Mutating an antibody Fv against a DUF3630 family protein

The target is a DUF3630 family protein from the Alteromonas/Salinimonas group: MQQLNSETIRQALSSQSDIIQVQMALPATPLKTEQFIHELAQAGGFRASNIDWGADRCQAILTKQDISAVLCIEWLCEAIWIEPTGTTDLVQIWHAFGLR

The starting Fv, with heavy (HC) and light (LC) chains each numbered sequentially: VH: DVQLQESGPSLVKPSQTLSLTCSVTGDLVASDTWSWIRKFPGNRLEYMGYVDDDEDILYNPSLKSRISITRDTSKNQYYLDLNSVTTEDTATYYCANGPPKYWGQGTLVTVSA VL: DIVLTQSPATLSVTPGNSVSLSCRASQSIKGWFHWYQQKSHESPRLLIKYNAKLESGIPSRFRGRGRGTRFRLSINSVETEDFGMYFCQQETVTGSTFGGGTKLEIK

Predicted complex (target, then binder):
Amino acid sequence: MQQLNSETIRQALSSQSDIIQVQMALPATPLKTEQFIHELAQAGGFRASNIDWGADRCQAILTKQDISAVLCIEWLCEAIWIEPTGTTDLVQIWHAFGLR
Amino acid sequence: DVQLQESGPSLVKPSQTLSLTCSVTGDLVASDTWSWIRKFPGNRLEYMGYVDDDEDILYNPSLKSRISITRDTSKNQYYLDLNSVTTEDTATYYCANGPPKYWGQGTLVTVSA
Amino acid sequence: DIVLTQSPATLSVTPGNSVSLSCRASQSIKGWFHWYQQKSHESPRLLIKYNAKLESGIPSRFRGRGRGTRFRLSINSVETEDFGMYFCQQETVTGSTFGGGTKLEIK
């Protein structure tokens, strides 16, 4: 039962325009998907909640104090990314993951 | 190109353990999710369970008391053990990877006295 | 625990016509949905994964769609090589199940 470490996650993040891309392999099973969501959230000090499955996608709400975001995973597009929500700036999320 | 091959006995007596081996080439057993599926007479498919790259296991609840899926990464193989078989376990057994994308040929196992 | 009900059990079609195969889940699928073809004396063949993603090497006349509890596999302009069994599969955090299958046969 191998857990993702925070440094691997931080190295996979890149800022693009108004999202943070997560350059990691897509989870191979539904169990791994939910585990990945919680491990990614934990790397930035977030709590993941409201995991919402579509047929080809999965989303979760990330919260930390006043910071909020949504994590998106889409298997058709083969993409993982984080979007700020509400009044949160992308920079706040970036800093929460320990990046400058 | 991934190839999977089931091997094991074609005849097993009731109450014994059915043991099958899946030999894998073209992929590493350590790096993927590996499943067992069986097809009963009458074309009904049953997903039996998987073992993944972290050795996490998911078993069909109806089989959970009798099934074991294990792997040996040094031999690039994974295994099915099904305990206490009855004639109702007669089926063609397939090994497969991923969402099952690559399937073995299947091996018919008959449970009979 | 999720039951997949495929209908019809048998579908007779003349080559060149289009068909749609149905798969209904006993509860909303919180996970993935796949379609397989199995011809006589062959292993199942993955056609469509993640509800709508066509697997490499599968002809574009196959199309999957659906969400929630209702899923369909369409075959536009059926060819003689398409006859055989078709199975749907769901995969969630609690496990995986297959539908009972639809036999596609020549009319």
């Amino acid at each position: 039962m191998q857990q993702l470490n925070s440094e691997t996650i931080r190295q996979a993040l890149s800022s693009q325009s108004d999202i943070i891309q997560v350059q990691m392999a897509l989870p191979a099973t539904p169990l791994k998907t939910e585990q990945f969501i919680h491990e990614l959230a934990q790397a930035g000090g977030f709590r993941a909640s409201n995991i919402d499955w579509g047929a080809d996608r999965c989303q979760a709400i990330l919260t930390k104090q006043d910071i909020s975001a949504v994590l998106c995973i889409e298997w058709l597009c083969e993409a993982i990314w984080i979007e700020p929500t509400g009044t949160t700036d992308l920079v706040q999320i970036w800093h929460a993951f320990g990046l400058r | 190109d991934v190839q999977l091959q089931e091997s094991g006995p074609s005849l097993v007596k009731p109450s014994q353990t059915l043991s099958l081996t899946c030999s894998v080439t073209g992929d590493l057993v350590a790096s993927d999710t590996w499943s067992w599926i069986r097809k009963f007479p009458g074309n009904r498919l049953e997903y039996m369970g998987y073992v993944d790259d972290d050795e996490d296991i998911l078993y069909n609840p109806s089989l959970k008391s009798r099934i074991s899926i294990t792997r040996d990464t040094s031999k690039n193989q994974y295994y099915l053990d099904l305990n206490s078989v009855t004639t109702e376990d007669t089926a063609t057994y397939y090994c497969a990877n991923g969402p099952p994308k690559y399937w073995g040929q299947g091996t018919l196992v008959t449970v009979s006295a | 625990d999720i039951v997949l009900t495929q209908s019809p059990a048998t579908l007779s079609v003349t080559p060149g016509n289009s068909v749609s195969l149905s798969c209904r889940a006993s509860q909303s699928i919180k996970g993935w949905f796949h379609w397989y073809q199995q011809k006589s004396h062959e292993s199942p063949r993955l056609l469509i994964k993640y509800n709508a993603k066509l697997e490499s090497g599968i002809p574009s006349r196959f199309r999957g769609r659906g969400r929630g509890t209702r899923f369909r596999l369409s075959i536009n302009s059926v060819e003689t090589e398409d006859f055989g069994m078709y199975f749907c599969q769901q995969e969630t955090v609690t496990g995986s199940t297959f539908g009972g299958g639809t036999k596609l046969e020549i009319k």

Every structure and binding outcome here is a computational prediction, not a measurement.

1. Introduce HC L58S/LC V93L and what you get is a predicted decline in binding. In CDR-L3, Leu93 meets the same target helix residues as valine did: Pro30, Leu31 and Glu34. HC position 58 has no lasting contact with either side chain. The contacts do not explain the decline, and the starting design stays.

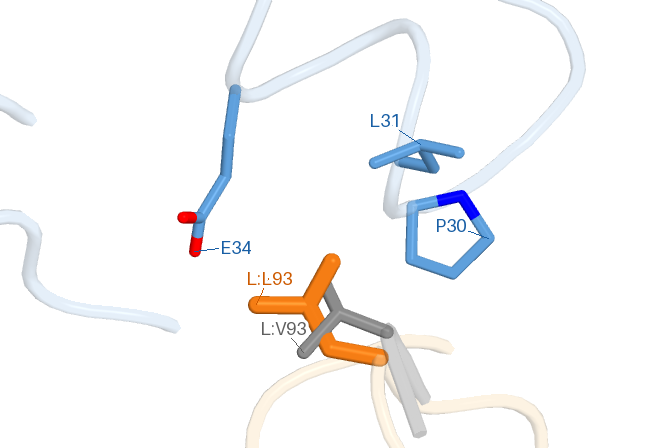
LC V93L beside target Pro30, Leu31 and Glu34, with the old side chain gray, the new one orange and target residues blue. Dashes in these pictures mark polar contacts in a single prediction; only those that persist from model to model count as bonds in the text.

2. The binder bearing LC Y50W/T92H is predicted to engage the target about as tightly as the starting design. In CDR-L2, the larger Trp50 keeps tyrosine's contact with target Trp75 and also reaches target Asp56. LC His92, like threonine, only grazes target Pro30. The added contact brings no evident benefit, and neither mutation is kept.

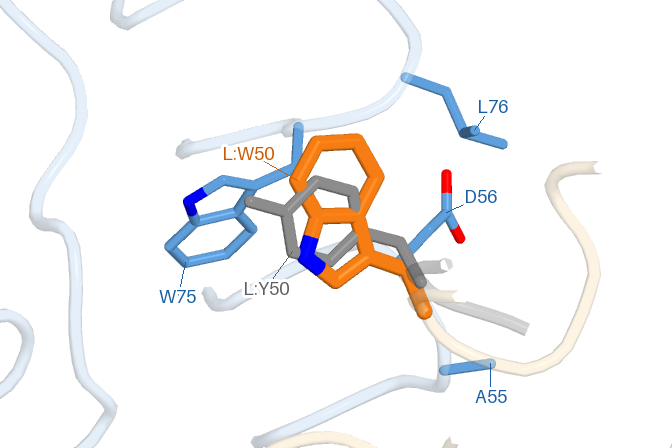
LC Y50W with target Ala55, Asp56, Trp75 and Leu76.

3. For the HC Y50D variant, predicted binding deteriorates. Tyr50 in CDR-H2 rests against target Thr29, whereas the aspartate variant cannot be placed reliably. A short, charged side chain probably cannot replace the ring's packing surface, so tyrosine stays.

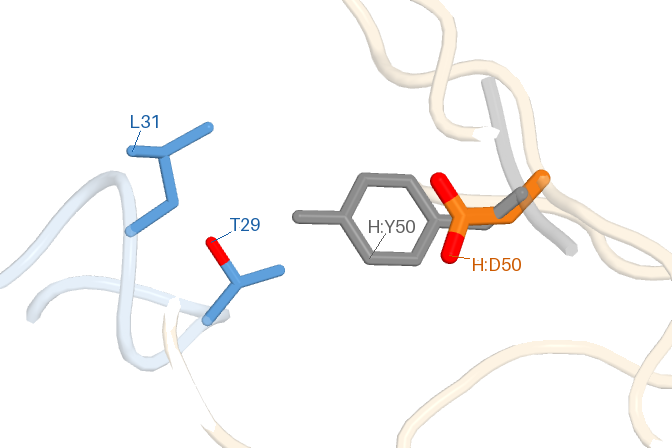
HC Y50D with target Thr29 and Leu31.

4. One would expect the HC Y50F/L58Q plus LC K30R variant to bind about as tightly as the starting design. HC Phe50 still covers target Thr29, suggesting that the hydroxyl is dispensable, and HC Gln58 brushes target Leu31. LC Arg30 remains against target Trp53 and adds a salt bridge to target Glu34, while HC Asp54 loses its packing with target Met1. None of these mutations is adopted.

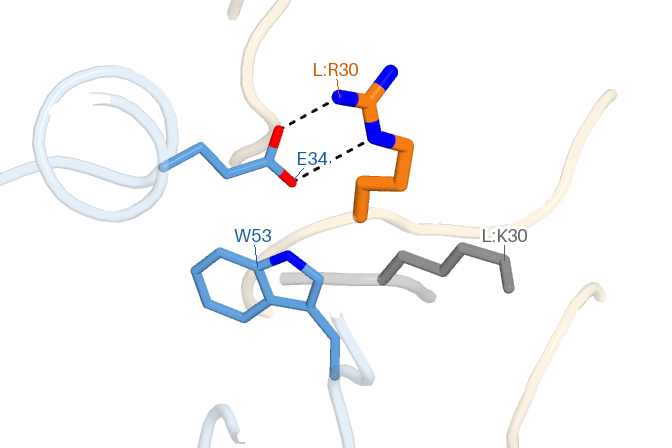
LC K30R with target Glu34 and Trp53.

5. Variant LC G31F, modelled against the target: a large loss in affinity. Gly31 in CDR-L1 lies just within reach of target Trp53, Gly54 and Ala55. With phenylalanine, no dependable binding arrangement emerges. The loop may need glycine's small size or backbone freedom, and glycine is retained.

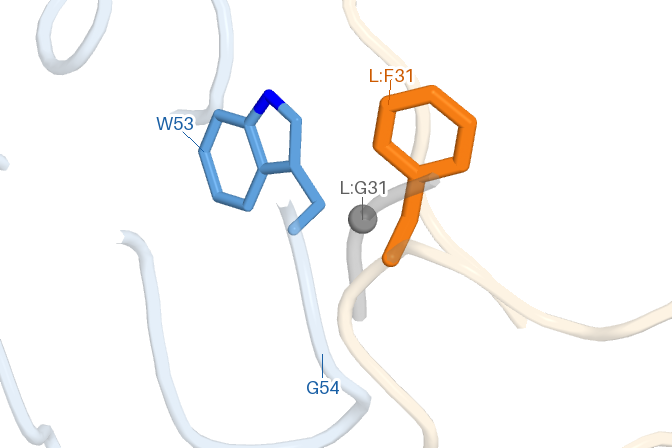
LC G31F with target Trp53 and Gly54.

6. Introduce LC K30N/W32F/N51F and predicted binding improves. LC Asn30 keeps the contact with target Trp53, and LC Phe32 fills tryptophan's place among target Ala28, Thr29, Pro30, Trp53 and Trp75. LC Phe51 offers target Ala55 a more hydrophobic partner than asparagine did, and HC Asp52 gains packing with target Lys32. No single mutation can take the credit, and all three are carried forward.

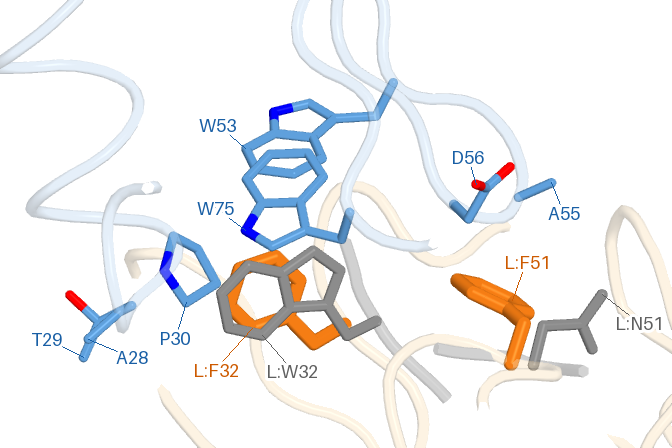
LC W32F/N51F with target Ala28, Thr29, Pro30, Trp53, Ala55 and Trp75.

7. The binder bearing HC S31R plus LC N30V/F51L is expected to hold the target about as tightly as the best design so far. HC Arg31, like serine, finds no stable partner, and LC Val30 stays against target Trp53. LC Leu51 keeps target Ala55 and, along with LC Tyr50, reaches target Asp56, but LC Phe32 loses target Ala28. LC positions 30 and 51 seem fairly tolerant, though the variant is set aside.

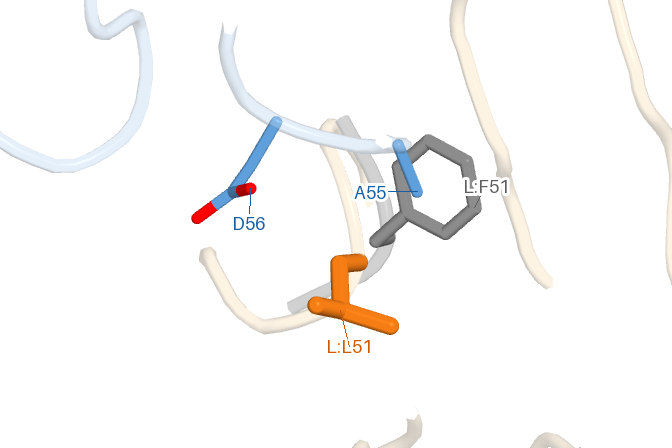
LC F51L with target Ala55 and Asp56.

8. For the LC F32L/K53R/T92N variant, computed binding weakens. LC Leu32 keeps target Trp53 and Trp75 and gains Asp56, but gives up Ala28, Thr29 and Pro30. LC Arg53 preserves the salt bridge to target Glu78 and hydrogen bonds to the target's Trp75 backbone, while LC Asn92 remains peripheral. LC Phe33 and Phe71 pick up target Ala55. Losing the ring's broad coverage may outweigh these gains, and the mutations are dropped.

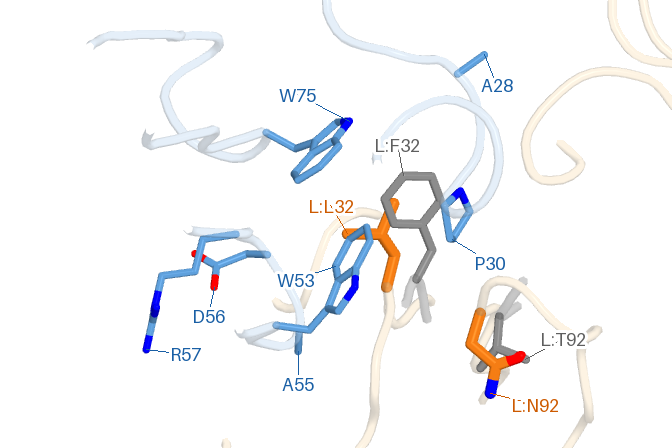
LC F32L/T92N with target Ala28, Pro30, Trp53, Asp56 and Trp75.

9. One would expect the LC E91M variant, compared with the best design so far, to bind more tightly. Both side chains at this CDR-L3 position lie against target Pro30, but methionine probably suits that nonpolar ring better, since it avoids the cost of partly burying a charge. HC Asp56 also gains contact with target Leu31. The mutation is kept.

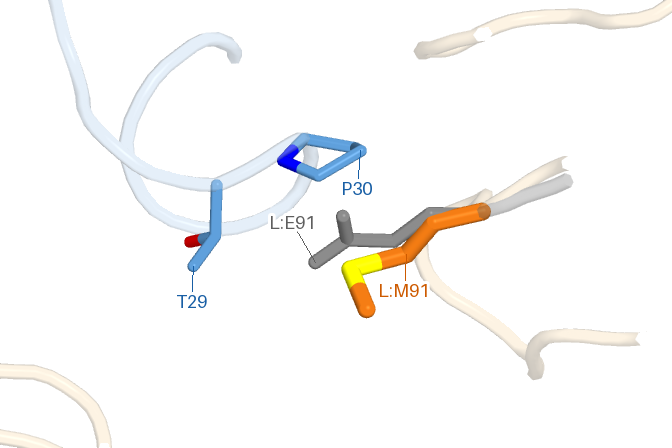
LC E91M with target Thr29 and Pro30.

10. Variant HC D56N/LC F32W, assessed against the target: a predicted loss in affinity. In CDR-H2, Asp56 touches target Met1 and Leu31 and hydrogen bonds to the Met1 backbone; asparagine retains only Leu31. LC Trp32 reaches the same residues as phenylalanine. The contacts point toward the HC mutation, although this pair cannot establish that. Neither is kept.

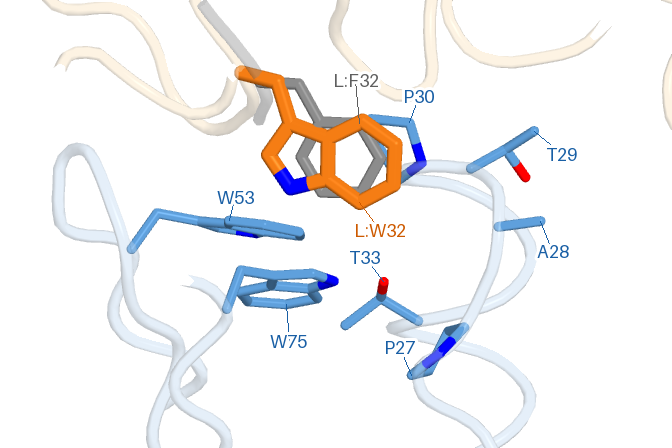
LC F32W with target Ala28, Thr29, Pro30, Trp53 and Trp75.

11. Introduce HC T33V/D56N and what you get is a steep decline in predicted binding. In CDR-H1, Val33 settles against target Thr29, which threonine only skimmed, and LC Met91 reaches it too. HC Asn56 again loses target Met1, now hydrogen bonding to target Gln35. HC Asp54 loses its hydrogen bond to the target's Gln2 backbone, and LC Val93 loses target Glu34. The pair is discarded.

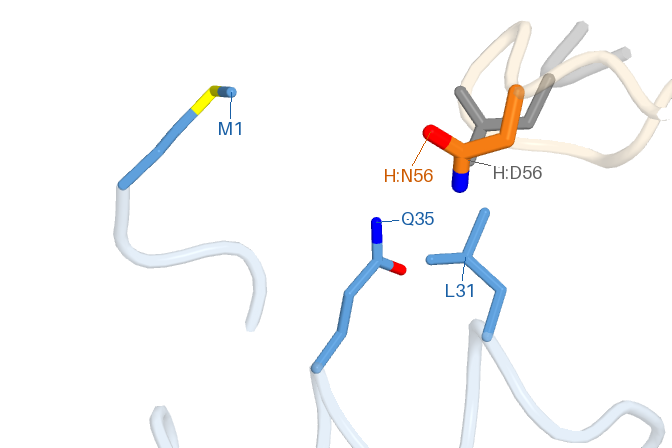
HC D56N with target Met1, Leu31 and Gln35.

12. The binder bearing HC D53K plus LC G31A/F32I is predicted to engage the target far less tightly than the best design so far. Its placement is too uncertain to read new contacts. The mutations reverse a charge that paired with target Lys32, enlarge the glycine near target Trp53 and remove the ring against target Pro30 and Trp75. Any of these could hurt, and none is retained.

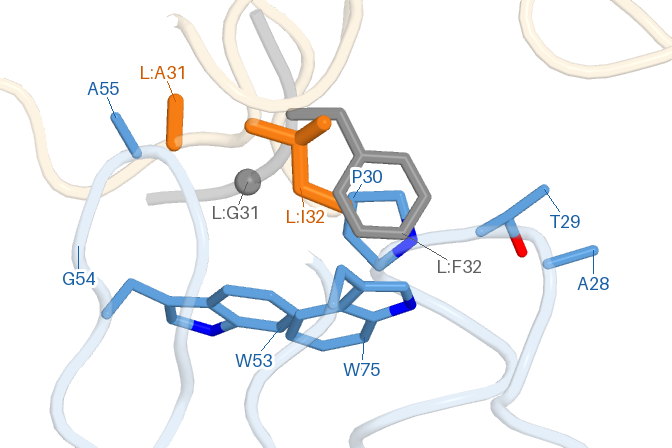
LC G31A/F32I with target Thr29, Pro30, Trp53, Ala55 and Trp75.

13. For HC D56N alone, predicted binding deteriorates sharply. HC Asn56 keeps target Leu31 and trades the Met1 contacts for a hydrogen bond to Gln35. Target Leu76 shifts from LC Lys53 to LC Phe51, and LC Val93 loses target Leu31. Aspartate stays, its charge probably valuable near target Lys32. This mutation could account for the losses in trials 10 and 11 without its companions being harmful.

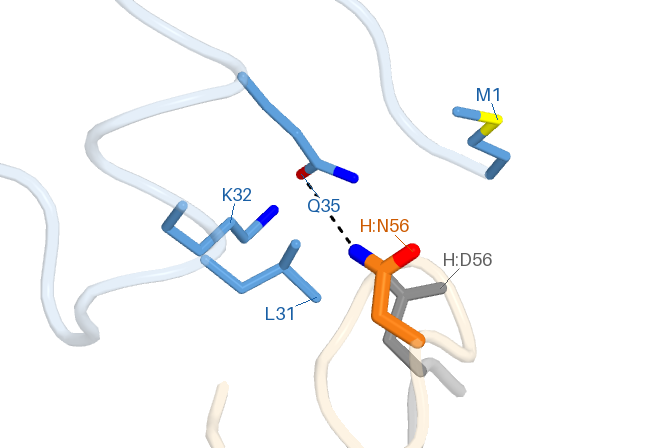
HC D56N with target Met1, Leu31, Lys32 and Gln35.

14. One would expect the LC N30I/F32P/V93I variant to bind far more weakly than the best design so far. The replaced residues cover target Trp53, Trp75 and the start of the helix at Pro30, and the variant yields no trustworthy structure of the complex. Proline removes an aromatic surface and may distort CDR-L1, but its effect is not isolated. All three mutations are dropped.

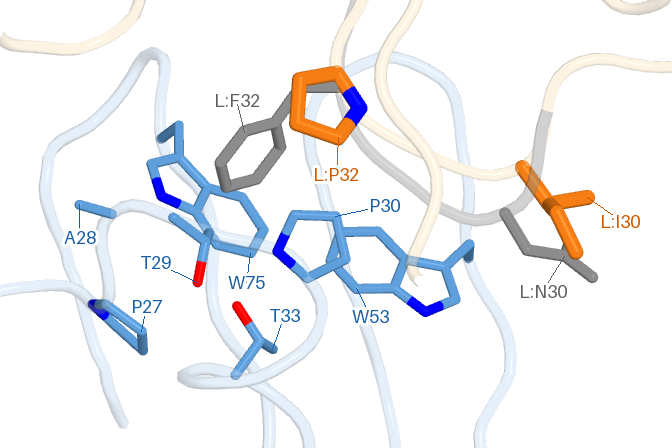
LC N30I/F32P with target Ala28, Thr29, Pro30, Trp53 and Trp75.

15. Variant HC D32G/T33V, modelled against the target: a gain in affinity. HC Val33 replaces a hydroxyl with a methyl group and turns a glancing contact with target Thr29 into packing. HC position 32 has no persistent contact before or after, so any effect of glycine is presumably indirect. Target Lys32 exchanges its salt bridge with HC Asp53 for one with HC Asp56 and gains packing with HC Asp54. Both mutations are carried forward, their separate contributions unknown.

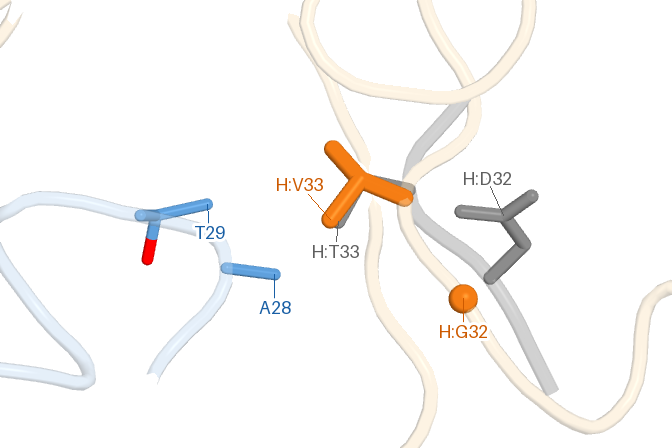
HC D32G/T33V with target Ala28 and Thr29.

16. Introduce HC D53E plus LC Y50T/F51K and computed binding declines. HC Glu53 grazes target Met1 but no longer Lys32. LC Thr50 and Lys51 still meet target Trp75 and Ala55, respectively, while LC Lys53 loses a hydrogen bond to the target's Leu76 backbone. Polar side chains may suit these nonpolar partners less well than the rings did. The variant is not kept.

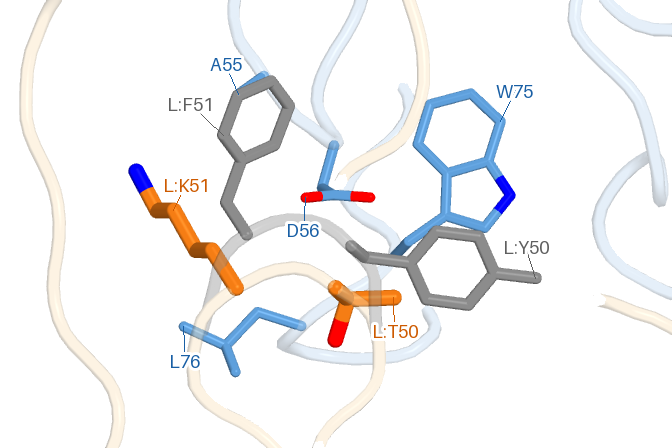
LC Y50T/F51K with target Ala55, Asp56, Trp75 and Leu76.

17. The binder bearing LC G31D is expected to engage the target much less tightly than the best design so far. Where glycine made only light contacts, aspartate presses against target Arg57 and Trp75 and hydrogen bonds to the Arg57 backbone. Elsewhere, target Lys32 regains HC Asp53 but loses its salt bridge to HC Asp56 and its packing with HC Asp54. Such distant changes suggest that making room for a side chain shifts the whole binder. Glycine stays.

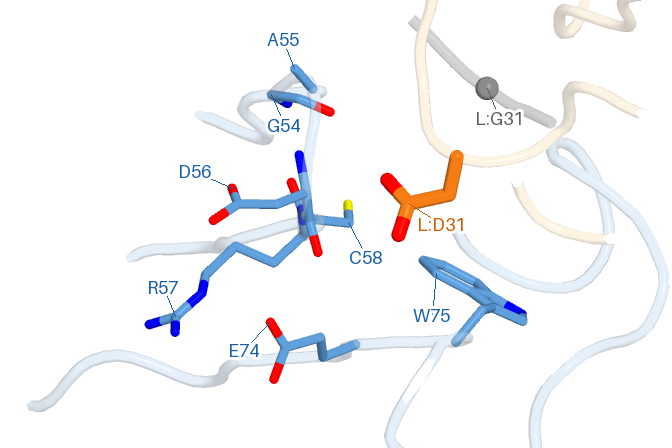
LC G31D with target Ala55, Asp56, Arg57 and Trp75, the old binder laid onto the new pose.

18. For the LC F32Y variant, predicted binding falls steeply. Tyrosine keeps all of phenylalanine's packing partners and adds hydrogen bonds to target Thr33 and the backbone of target Pro27 and Thr29. The contacts do not explain the loss, though burying a hydroxyl may cost more than those bonds return. Phenylalanine is retained.

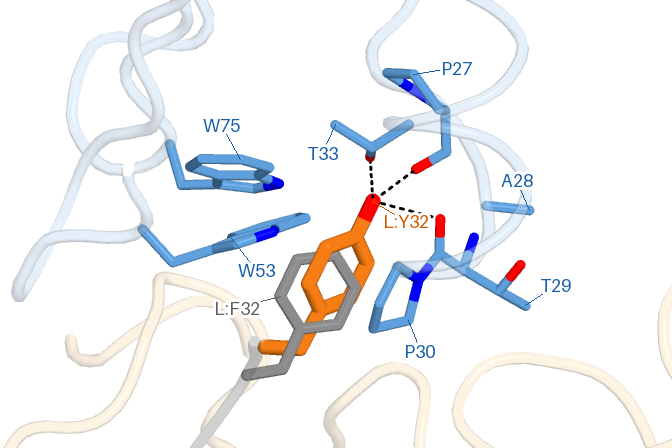
LC F32Y with target Pro27, Thr29, Pro30, Thr33, Trp53 and Trp75.

The best design overall comes from trial 15 and carries HC D32G/T33V and LC K30N/W32F/N51F/E91M. It is predicted to bind far better than the start, with moderate confidence in the modelled interface.

Its sequence: VH: DVQLQESGPSLVKPSQTLSLTCSVTGDLVASGVWSWIRKFPGNRLEYMGYVDDDEDILYNPSLKSRISITRDTSKNQYYLDLNSVTTEDTATYYCANGPPKYWGQGTLVTVSA VL: DIVLTQSPATLSVTPGNSVSLSCRASQSINGFFHWYQQKSHESPRLLIKYFAKLESGIPSRFRGRGRGTRFRLSINSVETEDFGMYFCQQMTVTGSTFGGGTKLEIK

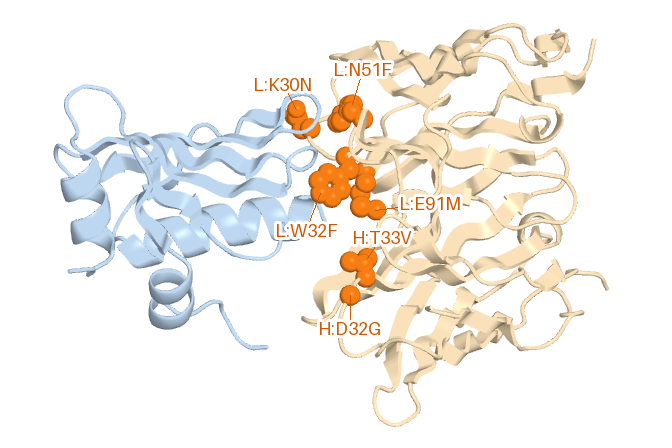
The final complex, with the target pale blue, the binder pale orange and side chains that differ from the start as orange spheres.

Against this target, the predictions favor nonpolar packing around target Thr29, Pro30, Trp53 and Trp75. Phenylalanine at LC 32 spans that patch, supported by methionine at LC 91, valines at HC 33 and LC 93, and aromatic rings at position 50 of both chains. They also favor aspartates at HC 52, 54 and especially 56 around target Lys32, a positive side chain at LC 53 facing target Glu78, and a hydrophobic one at LC 51 against target Ala55. They argue against replacing LC Gly31, neutralizing HC Asp56, putting aspartate at HC 50 or adding a hydroxyl to LC Phe32, even where the mutation creates new hydrogen bonds.